# Reading a nanobody interface, mutation by mutation

A tryptophan in one of the target's loops lay against both a tyrosine and a leucine of the starting nanobody, at the edge of a hydrophobic patch. The target was the UPF0225 protein THMIRHAS_13470, from Piscirickettsiaceae. All structures and outcomes here came from computation, and no affinity was measured.

Target sequence: MNEINLCPCNSGKLYVDCCQPLHLNAQNALTAEQLMRSRYCAFVLHDADYLLRTWHPRTRPQTIEFEKNIVWTGLNINGRKQGRKKDQQGWVTFVAHYRVVDLEEPPQTGHLHETSFFSRDSAGHWYYEDGQIK

Starting nanobody: QVQLQESGGGLVQPGGSLRLSCAASGSDISYYNVGWYRQAPGKQREQVATIYHNGLLDYADSVKGRFTISRDNAKNTVYLQMNSLKPEDTAVYYCNAKELTDGNTRKESWGQGTQVTVSS

In silico complex, binder last:
């Protein structure tokens, strides 16, 4: 398997077989975890449009810019509560790893440990609403 | 509960620059979505810029390219760098910190505000 083409979400699948169909709007996320993984990949790829259209209108920002010098380097899913195909809401707990690259200093590493909350609209589409830092 | 203290406001000529600071105490600022809002006399308070807990940034159209929001976790402080200031930027600027949990509960803190006046 060509590692360059692996999905950044660390599912073990190729991007074309994992998150790309969601990014191309060829499929909708079936579970909260699937949406969460696809949104993580959108952070990696700087896909602001995908992040906005999968963000619940109640909490959605008007625009998105990405913080400079942040490079996302890995994702681990640590837990789930609900968020299955028949559920109307779900929580996904994860750790996302990053590196801060500064021209004047050595790269620093960090992580985001979060439980993200997701909900479904009446048409069955999953949305991200907010996240609680752990 | 986080407490917020703004500073850095003042009088400046059009085209000038100011840097506002929002110093947090009582909690770690990185746990919050932190925003700058402004209110001019006779107008509603409006969002200027937000830095989300996940590092995403959101700017009002009227300030894009001129204002930059940033965070220094070591100093527990969020900044608003304001360049190319215009008279219409005159307002009281407020810092706001929001913690969103489970979609149903919002905890929100506001600072006291700092005056920015842009005039010749």
């Amino acid at each position: 398997m060509n590692e360059i083409n692996l999905c950044p979400c660390n599912s073990g699948k190729l991007y074309v077989d994992c998150c790309q169909p969601l990014h191309l709007n060829a499929q909708n996320a079936l579970t909260a975890e699937q949406l969460m993984r696809s949104r993580y990949c959108a952070f990696v790829l700087h896909d602001a449009d995908y992040l906005l259209r999968t963000w619940h209108p109640r909490t959605r920002p008007q625009t998105i810019e990405f913080e400079k010098n942040i490079v996302w380097t890995g994702l681990n899913i640590n837990g789930r509560k609900q968020g299955r195909k028949k559920d109307q809401q779900g929580w996904v707990t994860f750790v996302a790893h990053y590196r801060v690259v500064d021209l004047e200093e050595p790269p620093q590493t960090g992580h985001l440990h979060e439980t993200s909350f997701f909900s479904r609209d009446s048409a069955g589409h999953w949305y991200y609403e907010d996240g609680q830092i752990k | 509960q986080v407490q917020l203290q703004e500073s850095g406001g003042g009088l400046v000529q059009p085209g000038g620059s100011l840097r506002l600071s929002c110093a947090a105490s009582g909690s770690d600022i990185s746990y919050y979505n932190v925003g700058w809002y402004r209110q001019a006399p006779g107008k509603q308070r409006e969002q200027v810029a937000t830095i989300y807990h996940n590092g995403l940034l959101d700017y009002a159209d009227s300030v894009k390219g001129r204002f930059t929001i940033s965070r220094d976790n070591a100093k527990n402080t969020v900044y608003l760098q304001m360049n190319s200031l215009k008279p219409e930027d005159t307002a009281v600027y407020y810092c706001n910190a929001k913690e969103l949990t489970d979609g149903n509960t919002r905890k929100e803190s506001w600072g006291q505000g700092t005056q920015v006046t842009v005039s010749s």

Numbering runs sequentially along each chain, without an antibody numbering scheme. The tryptophan was target Trp55, and its partners were Tyr52 and Leu56 in the binder's CDR2 loop. Binder residues 57 to 59 followed the target's 61–67 loop, while CDR3 reached target Trp91. Each variant was compared with the parent sequence, meaning the best design up to that point.

## Variant 1

Leu57→Val and Tyr59→Trp in CDR2, with Arg106→Lys in CDR3, made the modelled interaction much weaker. Binder Leu57 had formed a backbone hydrogen bond with target Glu65, Tyr59 had rested against that glutamate, and Arg106 had only grazed target Thr59. The variant could not be placed reliably, so its contacts were unknown and no single mutation could be blamed. The parent sequence stayed.

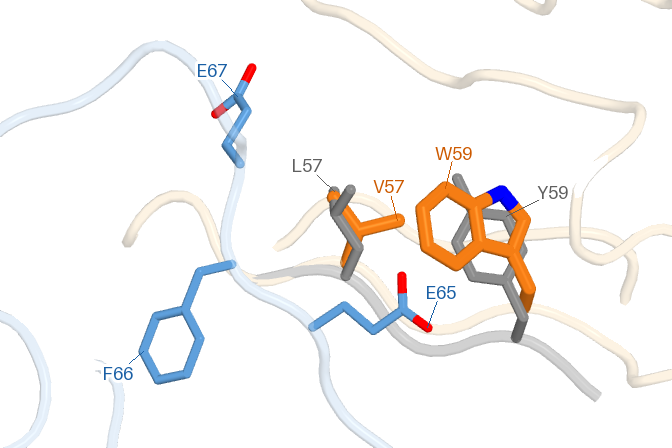
Leu57→Val and Tyr59→Trp near target Glu65, Phe66 and Glu67, with old side chains in gray, new ones in orange and target residues in blue. In every panel, a dashed line is a polar contact in that particular model; a bond that most other predictions lack is treated as absent in the text.

## Variant 2

Gly103→Glu in CDR3 brought a large predicted gain. The glycine had merely brushed target Phe117 and Asp130, whereas the glutamate lay against target Trp91 and formed a salt bridge with target Lys81. Binder Arg106 also paired with target Glu129, and binder His53 reached target Gly131. A charged side chain in place of a flexible glycine may have helped settle the loop. This variant became the parent sequence.

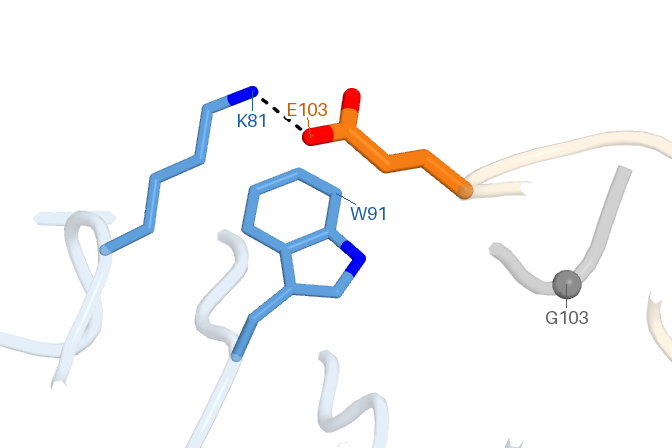
Gly103→Glu with target Lys81 and Trp91, the old binder laid onto the new pose.

## Variant 3

Tyr32→Trp in CDR1 was predicted to be harmful and was dropped. Neither ring held a lasting contact with the target. Elsewhere, binder His53 exchanged target Gly131 for Leu112, and binder Gly55 gained a backbone hydrogen bond with target Glu67. However, binder Tyr52 left target Trp55, and binder Leu100 left target Asp130. The larger ring may have acted indirectly, by nudging neighbouring loops.

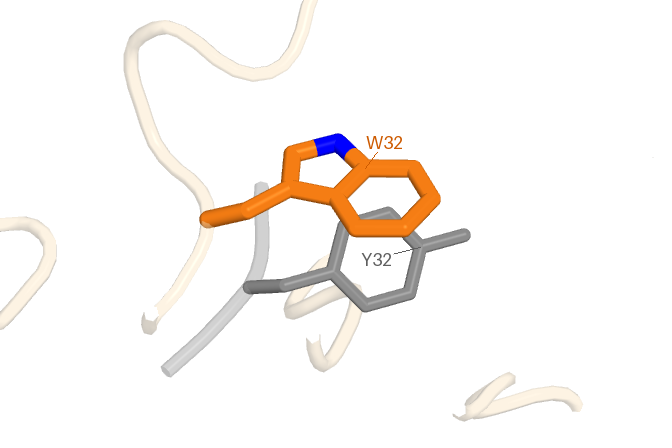
Tyr32→Trp, with no target residue near enough to be drawn.

## Variant 4

With Gly55→Phe in CDR2 and Leu100→Val and Thr105→Glu in CDR3, the modelled interaction got stronger. Binder Gly55 had only skimmed target Glu67, but the phenylalanine nestled against target Ile70, Trp72 and Tyr98, a hydrophobic surface well suited to an aromatic ring. Binder residue 100 moved from target Asp130 and Gly131 to Ile133, where it made a backbone hydrogen bond. Residue 105 had no persistent partner before or after.

The pose shifted too, and binder Tyr52 lost target Trp55. The new ring was a plausible source of the gain, but it was not tested alone. All three mutations were carried forward.

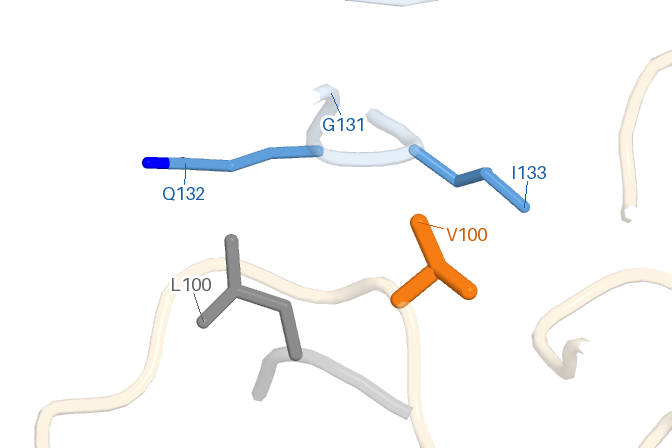
Leu100→Val with target Gly131, Gln132 and Ile133, the old binder laid onto the new pose.

## Variant 5

Phe55→Leu, Leu56→Asn and Val100→Tyr together caused a large predicted loss. No trustworthy pose emerged, and the parent sequence was kept. Binder Leu56 had sat among target Phe43, Leu51, Trp55, Ile64 and Phe66, surroundings that would offer a polar amide little. The variant also removed the ring facing target Trp72 and enlarged the residue beside target Ile133, so any of the changes could have contributed.

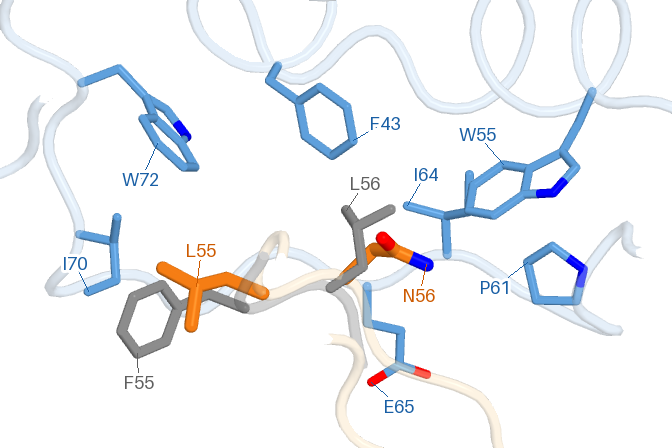
Leu56→Asn and Phe55→Leu with target residues including Phe43, Trp55, Ile64, Ile70 and Trp72.

## Variant 6

Ser30→Thr in CDR1, with Asn54→Val and Tyr59→Thr in CDR2, weakened the modelled interaction. Binder residue 30 still just reached target Ile133, and Val54 met target Phe43 as the asparagine had. Binder Thr59 hydrogen-bonded to target Glu65, and binder Asp58 gained contacts along target residues 61 to 63. In CDR3, though, Val100 and Arg106 lost hydrogen bonds to the target backbone. These mixed changes did not single out a cause, and the variant was set aside.

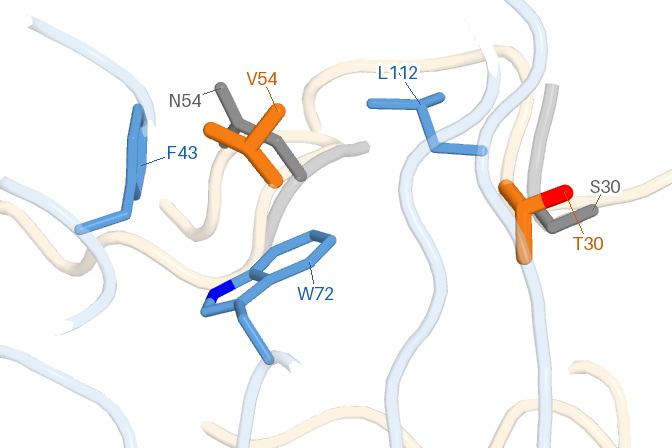
Asn54→Val and Ser30→Thr with target Phe43, Trp72 and Leu112.

## Variant 7

Lys98→Tyr in the binder's CDR3 was predicted to be helpful. The lysine had no regular partner, and the tyrosine only brushed target Asp130. More happened elsewhere: binder Tyr52 regained target Trp55, His53 regained target Gly131, and Asp58 lay against target Pro61, although binder Val100 let go of target Ile133. The tyrosine probably helped by influencing how the loops sat. This became the new parent sequence.

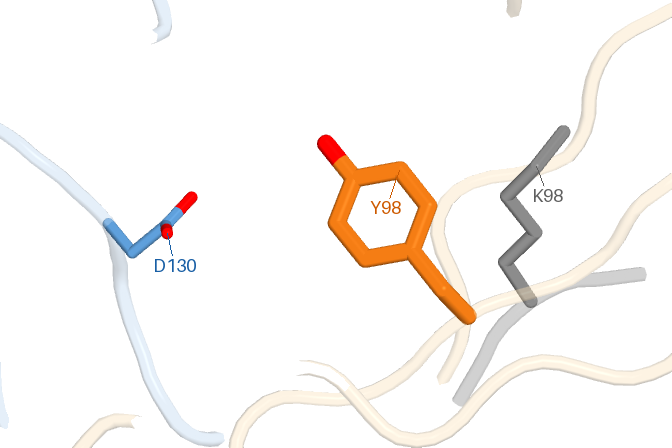
The binder's Lys98→Tyr beside target Asp130.

## Variant 8

Leu56→Met in CDR2 gave a predicted loss and was discarded. The methionine kept target Phe43, Trp55 and Ile64 and added Pro61, but lost Leu51 and Phe66. Binder Tyr52 also came away from target Trp55 and Pro61, and His53 no longer lay against target Glu114. Both side chains are hydrophobic, so shape seemed to matter, with branched leucine fitting this pocket better.

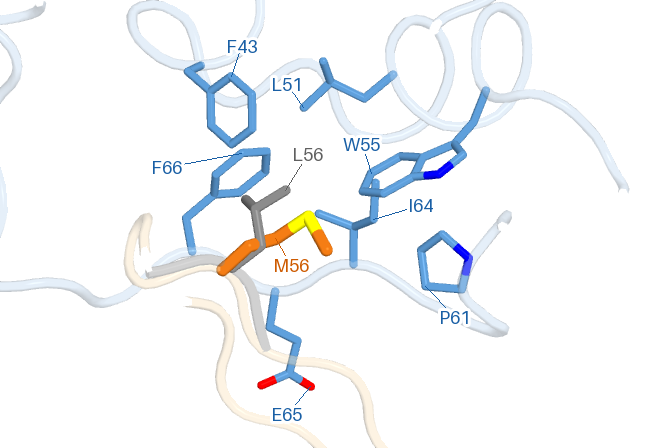
Leu56→Met among target residues including Phe43, Leu51, Trp55, Pro61, Ile64 and Phe66.

## Variant 9

Asp58→Asn in CDR2 left the modelled interaction essentially unchanged. The asparagine retained contact with target Pro61 and hydrogen bonds to target Thr63, but lost the bond to the backbone of target Gln62. Lys64 in the binder's framework also left Thr63. A negative charge appeared unnecessary here. With nothing gained, the parent sequence kept its aspartate.

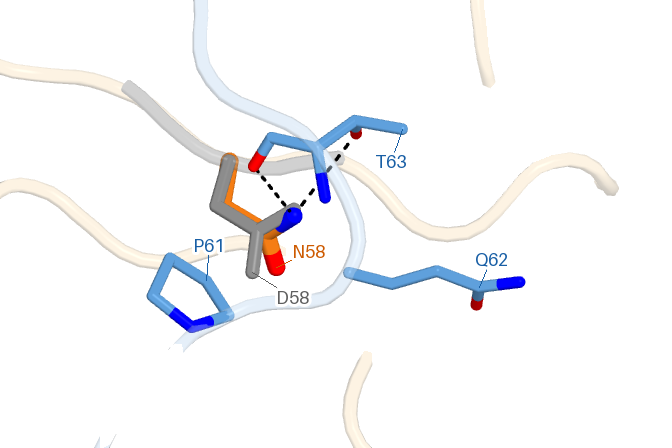
Asp58→Asn beside target Pro61, Gln62 and Thr63.

## Variant 10

The binder mutations Tyr52→Gly, Phe55→Gly and Tyr98→His were predicted to be very harmful. The complex could not be modelled with confidence, and the variant was rejected. The glycines removed the rings that had covered target Trp55 and Pro61 on one side and target Ile70, Trp72 and Tyr98 on the other. Losing that much surface was a likely cause, though the histidine's part could not be separated.

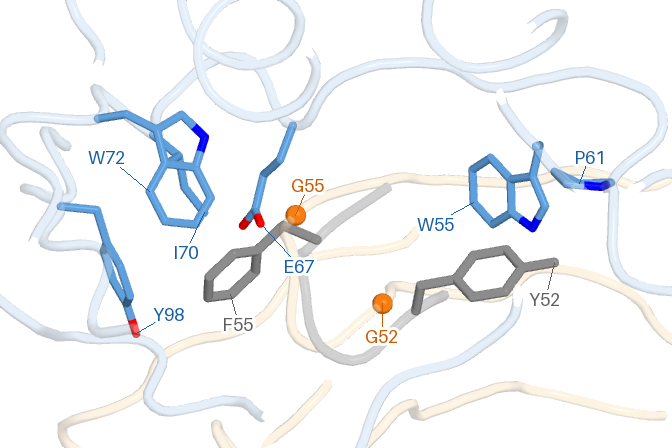
Phe55→Gly and Tyr52→Gly with target Trp55, Pro61, Glu67, Ile70, Trp72 and Tyr98.

## Variant 11

Tyr59→Leu in CDR2 was predicted to be harmless, though it brought no gain. The tyrosine had leaned on target Glu65, while the leucine made only glancing contact with Glu65 and Thr63. The ring therefore seemed to contribute little. The parent sequence was retained.

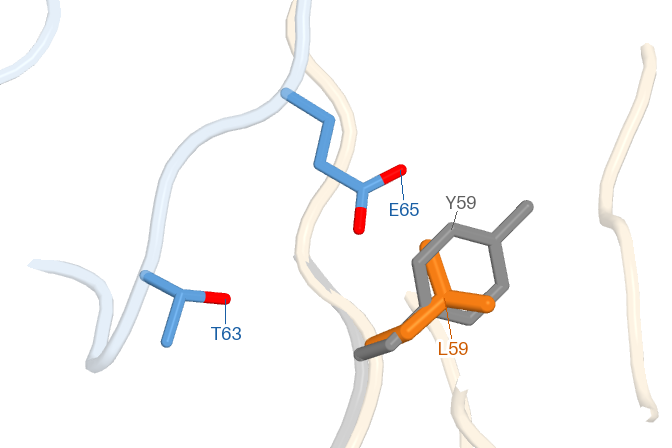
Tyr59→Leu near target Thr63 and Glu65.

## Variant 12

Leu57→Met in CDR2 made no appreciable difference to the modelled interaction and was not adopted. The methionine preserved the backbone hydrogen bond and the contact with target Glu65, and also touched target Glu67. Backbone pairing can survive a change of side chain, which may explain why this swap was tolerated when the same one at neighbouring Leu56 was not.

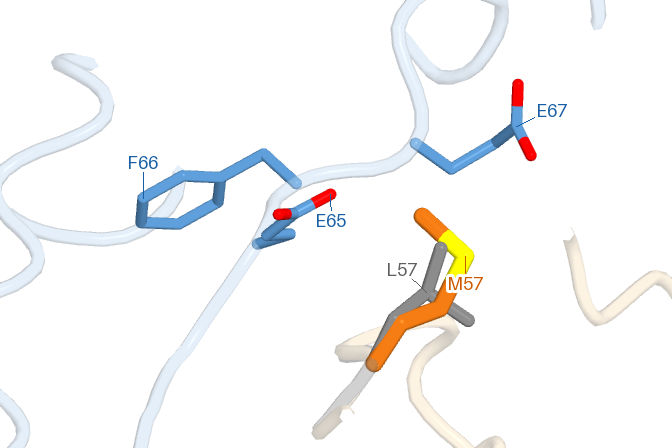
Leu57→Met alongside target Glu65, Phe66 and Glu67.

## Variant 13

Combining Tyr52→His, Phe55→Asp and Tyr98→Lys in the binder made the modelled interaction far weaker. No dependable pose was found, so the reasons were conjectural. The aspartate would have put a negative charge against hydrophobic target Ile70 and Trp72, close to acidic Glu67. The histidine offered target Trp55 a smaller ring, and the lysine undid variant 7. None was carried forward.

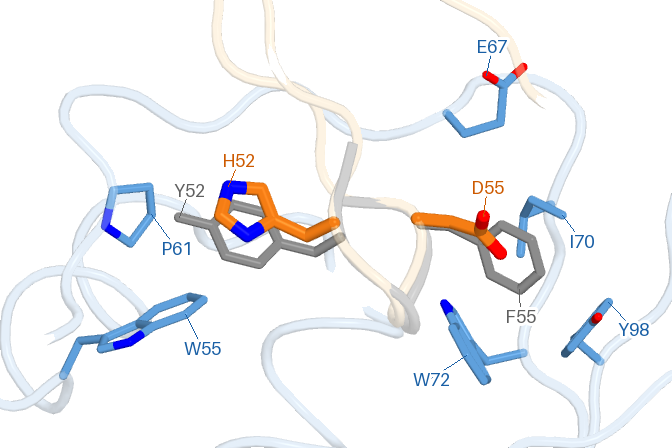
Phe55→Asp and Tyr52→His with target Trp55, Pro61, Glu67, Ile70, Trp72 and Tyr98.

## Variant 14

Asp102→Phe in CDR3 led to a predicted loss. The aspartate had hydrogen-bonded to target Gln132. The phenylalanine lay against target Trp91 and Thr115 and made backbone hydrogen bonds to Trp91 and Gln132. Meanwhile, binder Val100 lost its close fit with target Gly131 and Gln132, and binder Asn104 lost its hydrogen bond to Trp91. The bulky ring apparently gained contacts at its neighbours' expense. The parent sequence stayed.

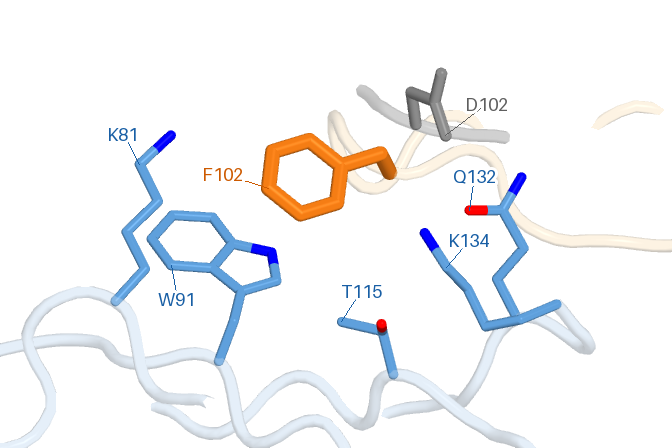
Asp102→Phe with target Lys81, Trp91, Thr115, Gln132 and Lys134.

## Variant 15

Tyr52→Arg, Phe55→Tyr and Asp58→Asn, all in CDR2, were together predicted to be harmful. Binder Arg52 kept target Trp55 and lost Pro61, while adding a hydrogen bond to Tyr128 and a salt bridge with Asp130. Binder Tyr55 kept target Ile70 and Tyr98 but lost Trp72 and Glu67. Binder Asn58 still bonded to target Thr63. Since Asp58→Asn alone had been neutral, suspicion fell on the other two mutations, whose new polar contacts may not have repaid the lost packing. The variant was dropped.

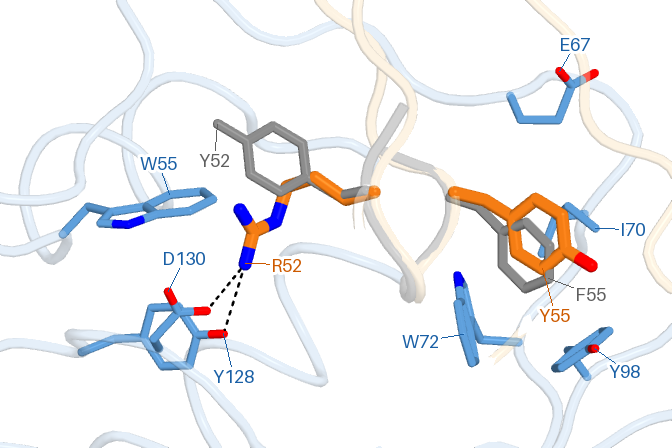
Phe55→Tyr and Tyr52→Arg with target residues including Trp55, Ile70, Trp72, Tyr98, Tyr128 and Asp130.

## Variant 16

After Arg106→Ile in CDR3, the modelled interaction got weaker. By this stage the arginine formed a salt bridge with target Asp130, whereas the isoleucine found no lasting partner. Binder Val100 also loosened from target Gly131 and Gln132, although binder Asp102 gained a backbone hydrogen bond to Gln132. The charge pair had probably helped anchor CDR3, and the arginine was kept.

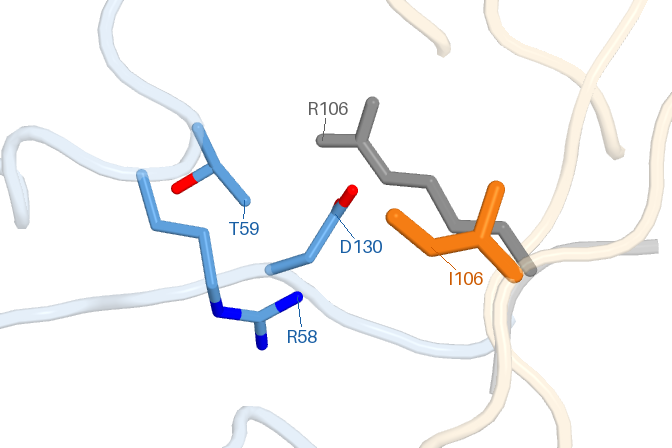
Arg106→Ile near target Arg58, Thr59 and Asp130.

## Variant 17

Asp58→Ser in CDR2 produced neither a predicted gain nor a loss. Of the aspartate's contacts with target Pro61, Gln62 and Thr63, the serine retained only a hydrogen bond to the Thr63 backbone. As with asparagine, a small polar side chain seemed sufficient. The parent sequence did not change.

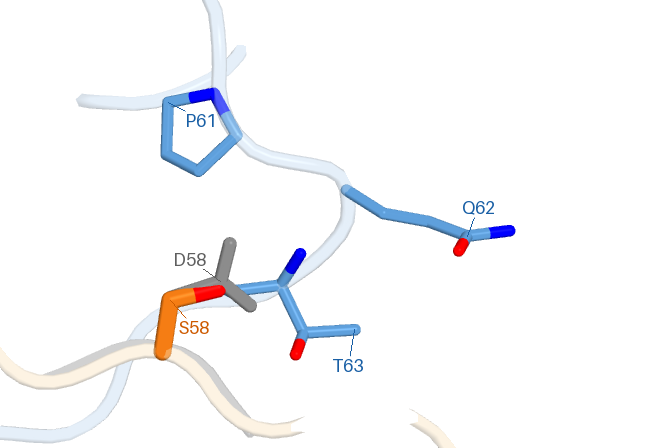
Asp58→Ser beside target Pro61, Gln62 and Thr63.

## Variant 18

Arg106→Gln in CDR3 caused a large predicted loss and was rejected. The salt bridge with target Asp130 vanished, and the glutamine made no stable contact. Binder Phe55 and Val100 gained backbone hydrogen bonds with target Glu67 and Ile133, but binder Tyr52 left target Trp55 and Pro61, and His53 no longer rested on target Glu114. As with isoleucine, removing the charge seemed to unsettle contacts beyond the mutated position.

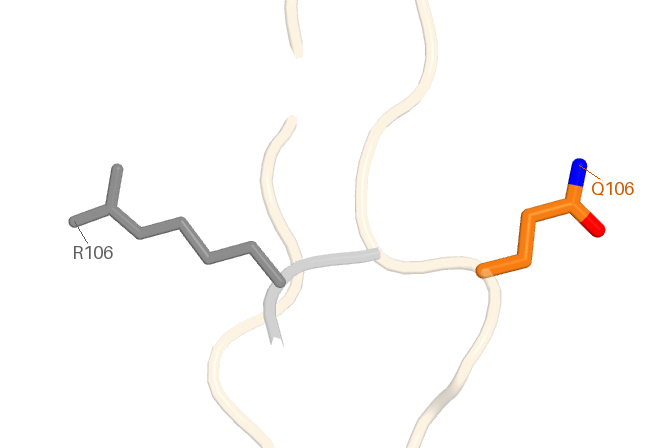
Arg106→Gln with the old binder laid onto the new pose and no target residue near enough to be drawn.

## What this target wants from a binder

The best design was variant 7, carrying Gly55→Phe, Lys98→Tyr, Leu100→Val, Gly103→Glu and Thr105→Glu. Its modelled interaction was much stronger than the starting nanobody's, and its interface was predicted with confidence.

Final sequence: QVQLQESGGGLVQPGGSLRLSCAASGSDISYYNVGWYRQAPGKQREQVATIYHNFLLDYADSVKGRFTISRDNAKNTVYLQMNSLKPEDTAVYYCNAYEVTDENERKESWGQGTQVTVSS

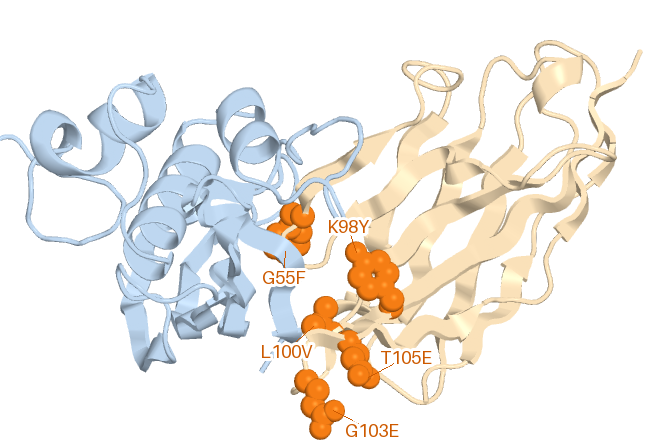
The whole final complex, with the target in pale blue, the binder in pale orange and side chains that differ from the start as orange spheres.

The predictions favored a hydrophobic core in CDR2. Leucine at binder position 56 suited the pocket formed by target Phe43, Leu51, Trp55, Ile64 and Phe66. Phenylalanine at 55 covered target Ile70, Trp72 and Tyr98, and tyrosine at 52 covered target Trp55 and Pro61, though both rings were only ever changed alongside other mutations. Binder His53, which was never varied, hydrogen-bonded to target Glu114.

In CDR3, they favored arginine at 106 opposite target Asp130, and aspartate over phenylalanine at 102. Glutamate at 103 and tyrosine at 98 were each predicted to help, yet neither held a firm contact in the final model, so their value may have been indirect. Along the target's 61–67 loop there was more freedom: binder position 57 accepted methionine with its backbone bond intact, 58 accepted small polar residues, and 59 accepted leucine.

The predictions argued against stripping the CDR2 rings, reshaping Leu56, replacing Arg106 with an uncharged residue, or adding bulk at binder positions 32 and 102.